Designing a nanobody against a helix and loop of a TetR/AcrR regulator

A protein surface made of alanines, prolines and exposed backbone offers a binder little to grip. Small nonpolar groups must be covered closely, backbone polar groups need partners when water is displaced, and nearby charges must be accommodated. The site considered here posed this problem along an alanine- and arginine-rich helix and the loop that follows it, in the C-terminal ligand-binding domain-containing protein of the TetR/AcrR transcriptional regulator family from an unclassified Streptomyces.

Target sequence: MLDIDIPDTGSLRGDLIALTEQVAALVTGVRTRAVVRALASGTGLADDELAALARDFFADRFAREQPVFARAAARGELPPGADPKLLLDLIAGAVWVRAVLRNEPVPPGFAAAVVDGVLPGTG

Starting nanobody sequence: QVQLVESGGGLVQPGGSLRLSCAASGSISSFVAIGWYRQAPGEQRESVASMTGEGRTFYADSVKGRFTISRDNAKNTVALQMNSLKPEDTAVYYCHAVVNEDGRWYQYWGQGTQVTVSS

Predicted starting complex, target first:
């Protein structure tokens, strides 16, 4: 249930927008939000078992998202010095601040605005 | 640290063929992407052909149907078969790799091999 469809839209921008929308759906979805938010929080200061589960979950997601970036790299779309993990952190973080910390709706166009904010001009 | 060494460049007549090879010091099956760029004098370096670690290929429009990228994981090499060569293909060709090292992606370049298409 916490799985994702790996997008293949033909561009890094399109793929990242689709991933951002999937993060938003997981974090806000009726069936997924409680589990996803618990994994992210670690639920308790001393709960090492939940922390280990969270690490495994996010490592697995990063591994499965690599084809997005591999295709982008092969197309020459990666910025110099790219850090795909940081790019994903920035995108997911924006969604988490909006949807979880502030508990606000994720508006239409938010995903595109976030992605455009983290992908500077191609120069 | 990955090292890339190109070979196979040279002088060829229009319509001819060349095969470039790139030997890598790291396992190319684990690379994020590997491929070929070229640079003609006074121009910017451009992507020619590339392949992801899973084998998906991409080609510049100017070379589609004439160039084929392939890899040999056992020999740890990637090759560019260049057919129907034109004078505008004249350039230094560089092997290029993107490698994931502990979550950070590094780019590595070969030193380049000259391809000259002239009668």
């Amino acid at each position: 249930m916490l799985d994702i469809d790996i997008p293949d839209t033909g561009s890094l921008r399109g793929d990242l927008i689709a991933l951002t929308e999937q993060v938003a759906a997981l974090v806000t979805g009726v069936r997924t939000r409680a589990v996803v938010r618990a994994l992210a929080s670690g639920t308790g200061l001393a709960d090492d078992e939940l922390a280990a589960l969270a690490r495994d979950f996010f490592a697995d997601r990063f591994a499965r998202e690599q084809p997005v970036f591999a295709r982008a790299a092969a197309r020459g779309e990666l910025p110099p010095g790219a850090d795909p993990k940081l790019l994903l952190d920035l995108i997911a973080g924006a969604v988490w601040v909006r949807a979880v910390l502030r508990n606000e709706p994720v508006p239409p166009g938010f995903a595109a605005a976030v992605v455009d904010g983290v992908l500077p001009g191609t120069g | 640290q990955v090292q890339l060494v190109e070979s196979g460049g040279g002088l060829v007549q229009p319509g001819g063929s060349l095969r470039l090879s790139c030997a890598a010091s790291g396992s190319i099956s684990s690379f994020v992407a590997i491929g070929w760029y070229r640079q003609a004098p006074g121009e910017q370096r451009e992507s020619v052909a590339s392949m992801t670690g899973e084998g998906r290929t991409f080609y510049a429009d100017s070379v589609k149907g004439r160039f084929t990228i392939s890899r040999d994981n056992a020999k740890n090499t990637v090759a560019l078969q260049m057919n129907s060569l034109k004078p505008e293909d004249t350039a230094v060709y560089y092997c290029h790799a993107v490698v994931n090292e502990d979550g950070r992606w590094y780019q590595y370049w070969g030193q380049g091999t000259q391809v000259t298409v002239s009668s």

All structures and outcomes were computed rather than measured, so whether binding rose, fell or held steady was a computational prediction. Residues are numbered sequentially along each chain, without an antibody numbering scheme. Each candidate was made from and compared with the reference, the best design so far, which it replaced only if favored.

The first candidate carried A33L in CDR1, where the binder's alanine lay against target A73 and A74. The calculation disfavored it. No reliable pose emerged, but leucine was probably too large for so close an approach to the helix.

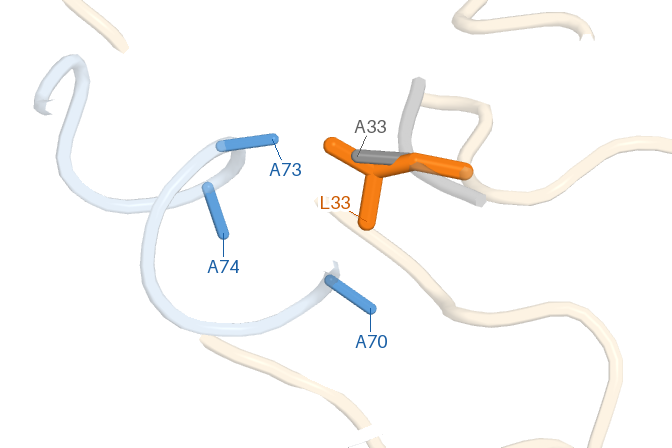
The A33L edit is shown with the old side chain in gray, the new one in orange, and target A70, A73 and A74 in blue. In every panel, a dashed line is a polar contact in that particular model; some don't hold up in repeat predictions, and the text doesn't count them.

In CDR2, R56K replaced an arginine that formed a salt bridge with target D8 while sitting near the like charge of target R71. The calculation was indifferent, and arginine stayed. Lysine preserved the positive charge, which may explain the tie, though its contacts could not be established.

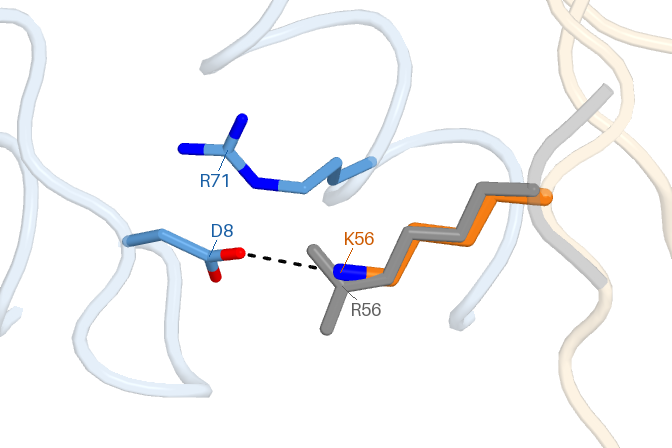
R56K is shown with target D8 and R71.

F58H changed a CDR2 ring that rested on target R71, A74 and R75. This candidate was disfavored. Its placement was uncertain, but the smaller, more polar histidine may have been a poorer cover for the alanine and the hydrocarbon stems of the arginines.

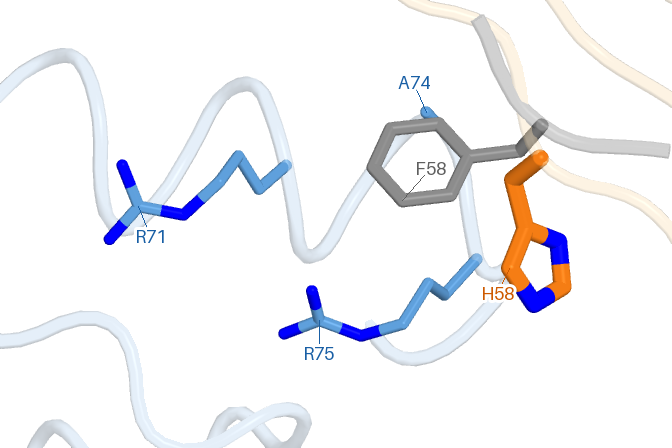
F58H is shown with target R71, A74 and R75.

T52S removed a methyl group from a CDR2 threonine that touched target A70. The calculation disfavored the edit and gave no dependable pose. That methyl may have helped fill the space beside the short target side chain.

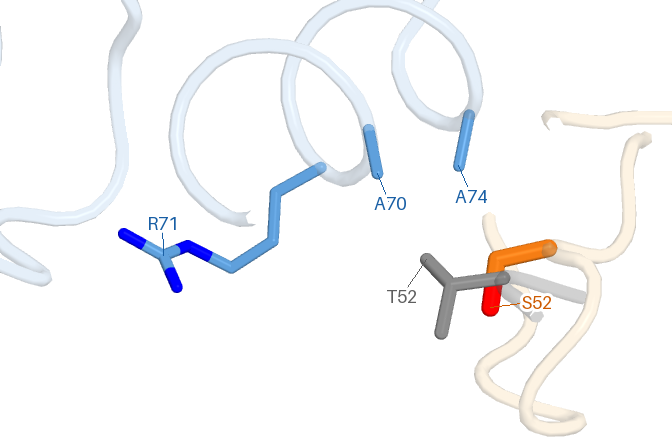
T52S is shown with target A70, R71 and A74.

In CDR3, Y106Q replaced a tyrosine that had no consistent contact with the target. The calculation strongly favored this candidate, which became the reference. Glutamine only grazed target G81, but its neighbors gained packing: binder W105 against target A73, and binder Q107 against target P80. The benefit therefore seemed indirect, perhaps because losing the bulky ring let CDR3 settle closer.

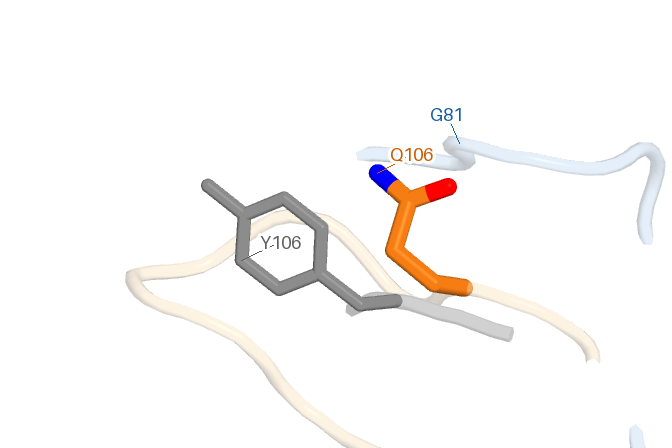
Y106Q is shown with target G81.

Next door, Q107H altered a glutamine that hydrogen-bonded to the backbone of target L78 and leaned on P80. The edit was favored and joined Y106Q in the reference. Histidine kept these contacts and also reached target P79. Its flat ring may have suited the adjacent prolines, at least in this version of CDR3.

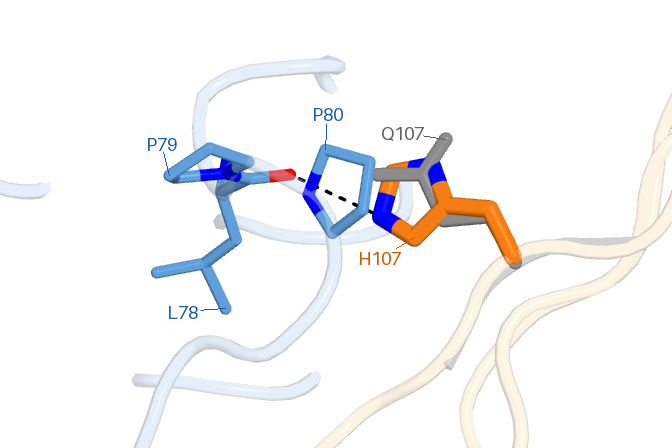
Q107H is shown with target L78, P79 and P80.

F58L put a branched aliphatic side chain in place of the ring covering target R71, A74 and R75. It was disfavored by the calculation. Leucine merely brushed R71 and A74, and binder T52 lost the packing it made on R71 in the reference. Hydrophobicity without the ring's reach was apparently insufficient.

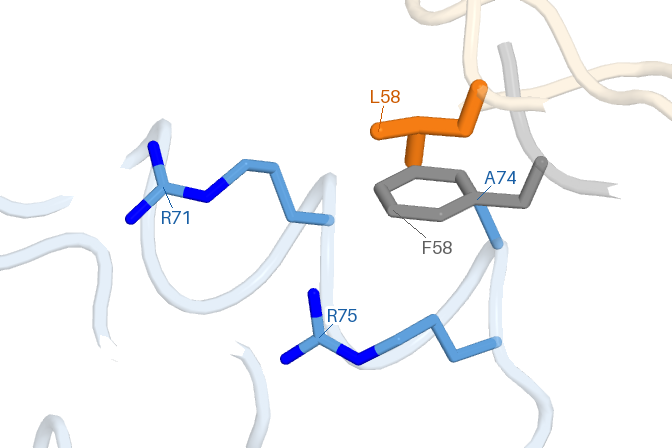
F58L is shown with target R71, A74 and R75.

A33M introduced a long, flexible side chain where the binder's alanine met target A73 and A74. The calculation strongly disfavored it. No trustworthy complex was obtained, and flexibility presumably could not make up for the added volume.

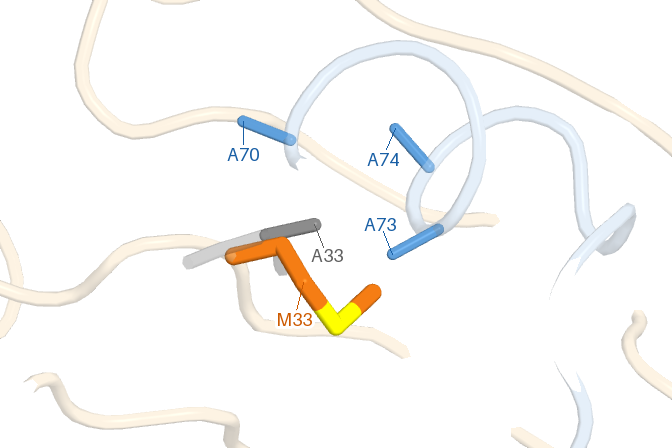
A33M is shown with target A70, A73 and A74.

A33P placed a compact ring at the same contact with target A73 and A74. This candidate was heavily disfavored and could not be positioned with confidence. Proline adds bulk, restricts the backbone and removes its amide hydrogen, any of which could have spoiled a close fit.

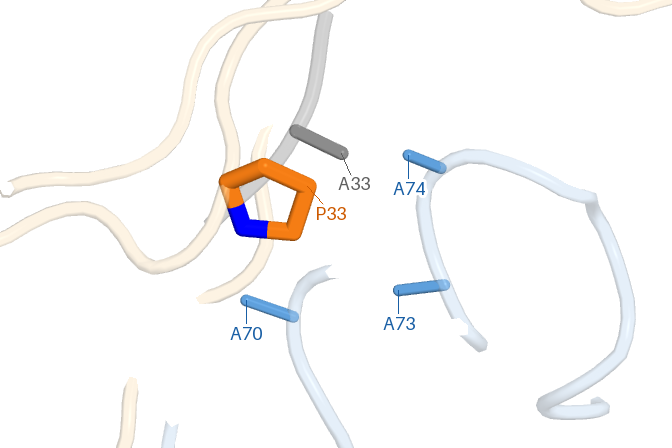
A33P is shown with target A70, A73 and A74.

H107Y enlarged the CDR3 residue that bonded to the backbone of target L78 and lay against P79 and P80. It was disfavored by a wide margin. With no reliable pose the cause remained uncertain, but tyrosine may have been too long to preserve the hydrogen bond.

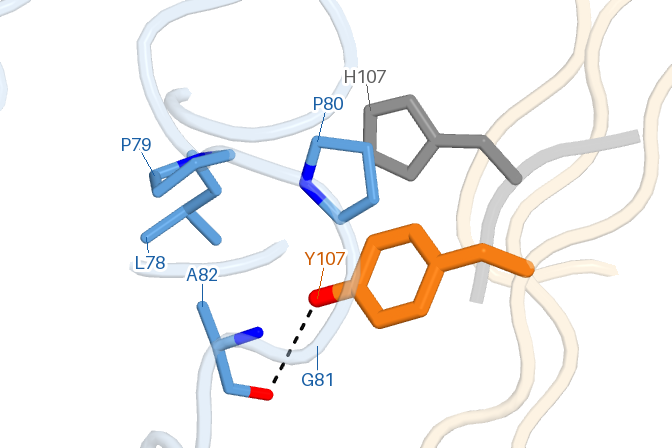
H107Y is shown with target L78, P79, P80, G81 and A82.

F58E brought a negative charge to the position where phenylalanine spanned target R71, A74 and R75. The calculation disfavored the exchange. Glutamate packed against A74 and R75 and formed a salt bridge with R75, but neither it nor binder T52 retained packing on R71. In this setting, the charge pair seemingly did not repay the lost coverage.

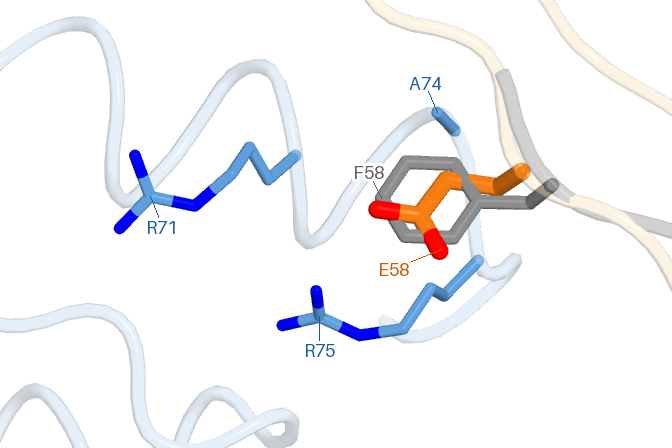
F58E is shown with target R71, A74 and R75.

G103S added a side chain to a CDR3 glycine that lightly touched target A82, D83 and P84. The candidate was disfavored. Serine made the same faint contacts, so these did not explain the result; the loop may have needed glycine's backbone freedom.

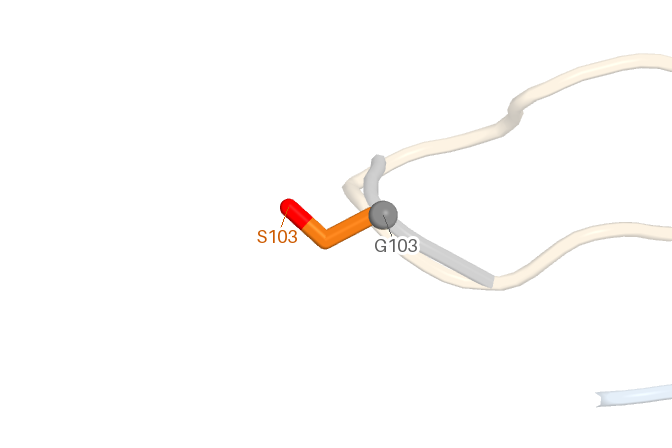
G103S is shown with no target residue close enough to be drawn.

R104F replaced a CDR3 arginine that lay against target G81 and hydrogen-bonded to its backbone. The calculation disfavored it strongly. Phenylalanine found no lasting contact, binder W105 lost its main-chain hydrogen bonds to target G81 and A82, and binder T52 lost its packing on target R71. The arginine had probably helped align CDR3 with the target loop.

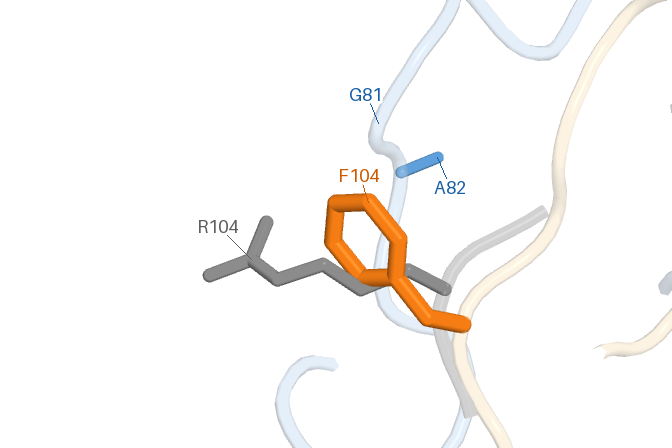
R104F is shown with target G81 and A82.

R56K was then made in the Y106Q/Q107H reference, whose arginine still paired with target D8 close to R71. Here it was disfavored. Lysine kept the salt bridge and packed against R71, while binder T52 lost its own contact with R71. Charge alone apparently did not make the two residues interchangeable in every background.

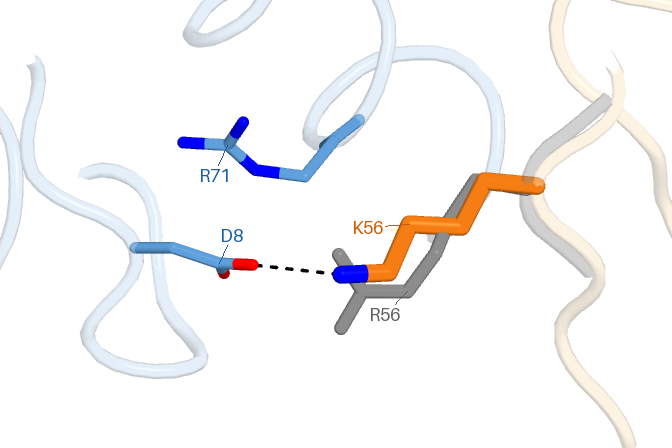
R56K is shown with target D8 and R71.

W105Y changed the CDR3 tryptophan that nestled among target F69, A70, A73, L78 and P84 and made main-chain hydrogen bonds with G81 and A82. Favored by the calculation, this candidate became the reference. Tyrosine gave up the A70 contact, kept the others and added a hydrogen bond to target Q66. It likely suited a nonpolar patch with a polar rim, offering a ring to one and a hydroxyl to the other.

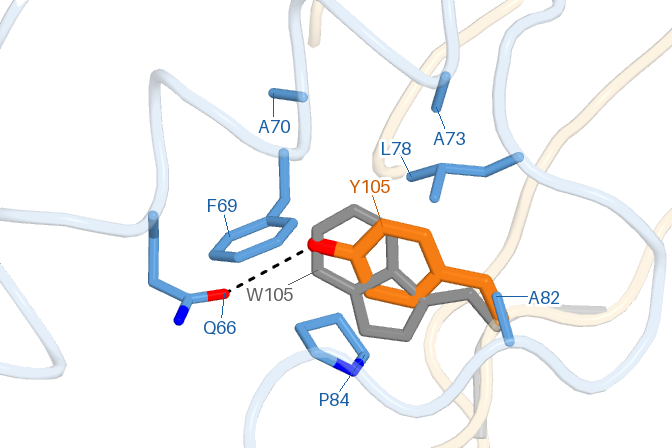
W105Y is shown with target Q66, F69, A70, A73, L78, A82 and P84.

On this reference, F58E again replaced the ring lying across target R71, A74 and R75. The calculation showed no clear preference, so phenylalanine remained. Glutamate packed against A74 and R75 and formed the salt bridge with R75. Binder T52 lost its packing on R71, but binder R56 now packed there, while also approaching the like charge of R75. That replacement contact may have helped even the balance.

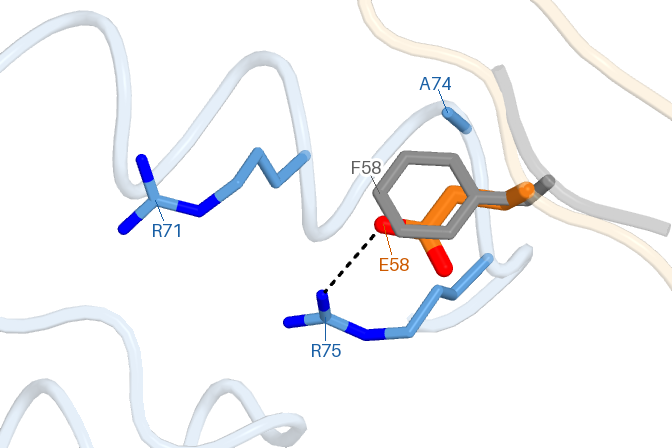
F58E is shown with target R71, A74 and R75.

H107Q restored the original glutamine where histidine bonded to the backbone of target L78 and touched P79 and P80. The reversal was neither favored nor disfavored, and histidine was kept. Glutamine held the hydrogen bond and the P80 contact, suggesting that packing on P79 mattered little once binder Y105 was present.

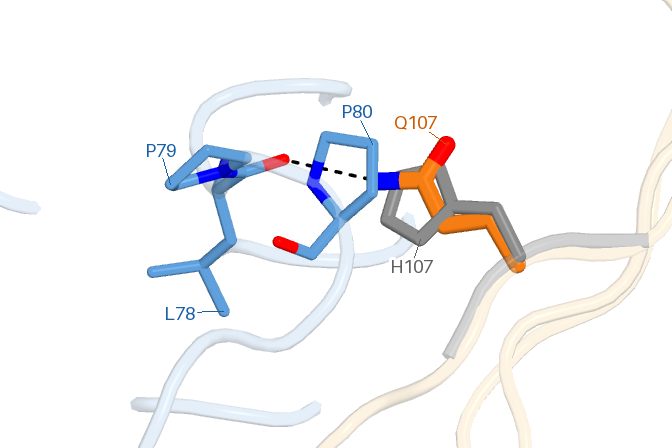
H107Q is shown with target L78, P79 and P80.

S50G removed a CDR2 side chain that touched target A74 and hydrogen-bonded to its backbone. This edit was strongly disfavored. Glycine scarcely reached A74, and the losses spread to CDR3: binder Y105 lost its packing on target A73 and its backbone bond to G81, and binder H107 lost its bond to target L78. The serine thus appeared to help position the whole binding face.

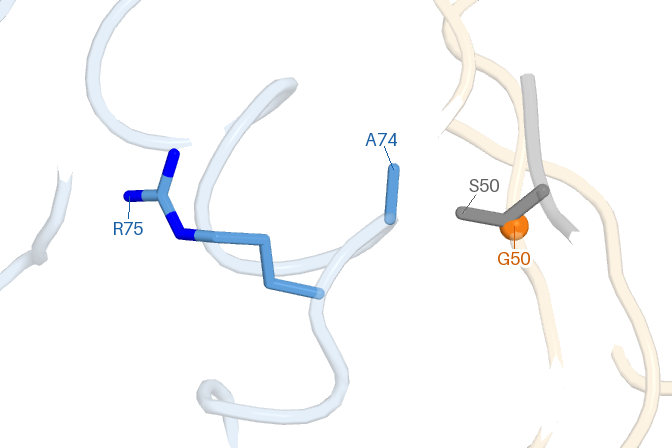
S50G is shown with target A74 and R75.

The best design overall carried W105Y/Y106Q/Q107H. The calculation strongly favored it over the starting nanobody and modelled its interface with confidence.

Final sequence: QVQLVESGGGLVQPGGSLRLSCAASGSISSFVAIGWYRQAPGEQRESVASMTGEGRTFYADSVKGRFTISRDNAKNTVALQMNSLKPEDTAVYYCHAVVNEDGRYQHYWGQGTQVTVSS

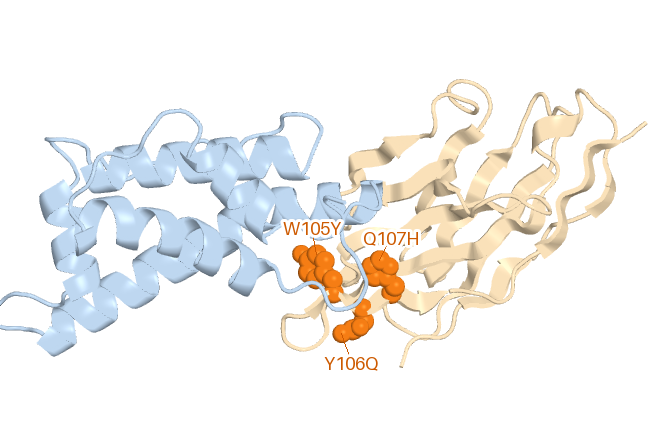
The whole final complex is shown with the target in pale blue, the binder in pale orange, and the side chains that differ from the start as orange spheres.

Against the target helix, the predictions favored a close fit from binder A33, S50 and T52: a tiny side chain facing the alanines, a hydroxyl for the backbone of target A74, and threonine beside target A70. Binder R56 supplied the charge for target D8, and F58 a broad ring across the arginines; lysine at 56 and glutamate at 58 at best tied with them.

Along the target loop, the predictions favored hydrogen bonds to exposed backbone, made by R104, Y105 and histidine or glutamine at 107 of the binder, with glycine at 103 and glutamine at 106 in support. Y105 also joined helix and loop contacts through its ring and reached target Q66. By the same predictions, the edits to avoid were added bulk or proline at 33, trimming 50 or 52, histidine or leucine at 58, serine at 103, phenylalanine at 104 and tyrosine at 107.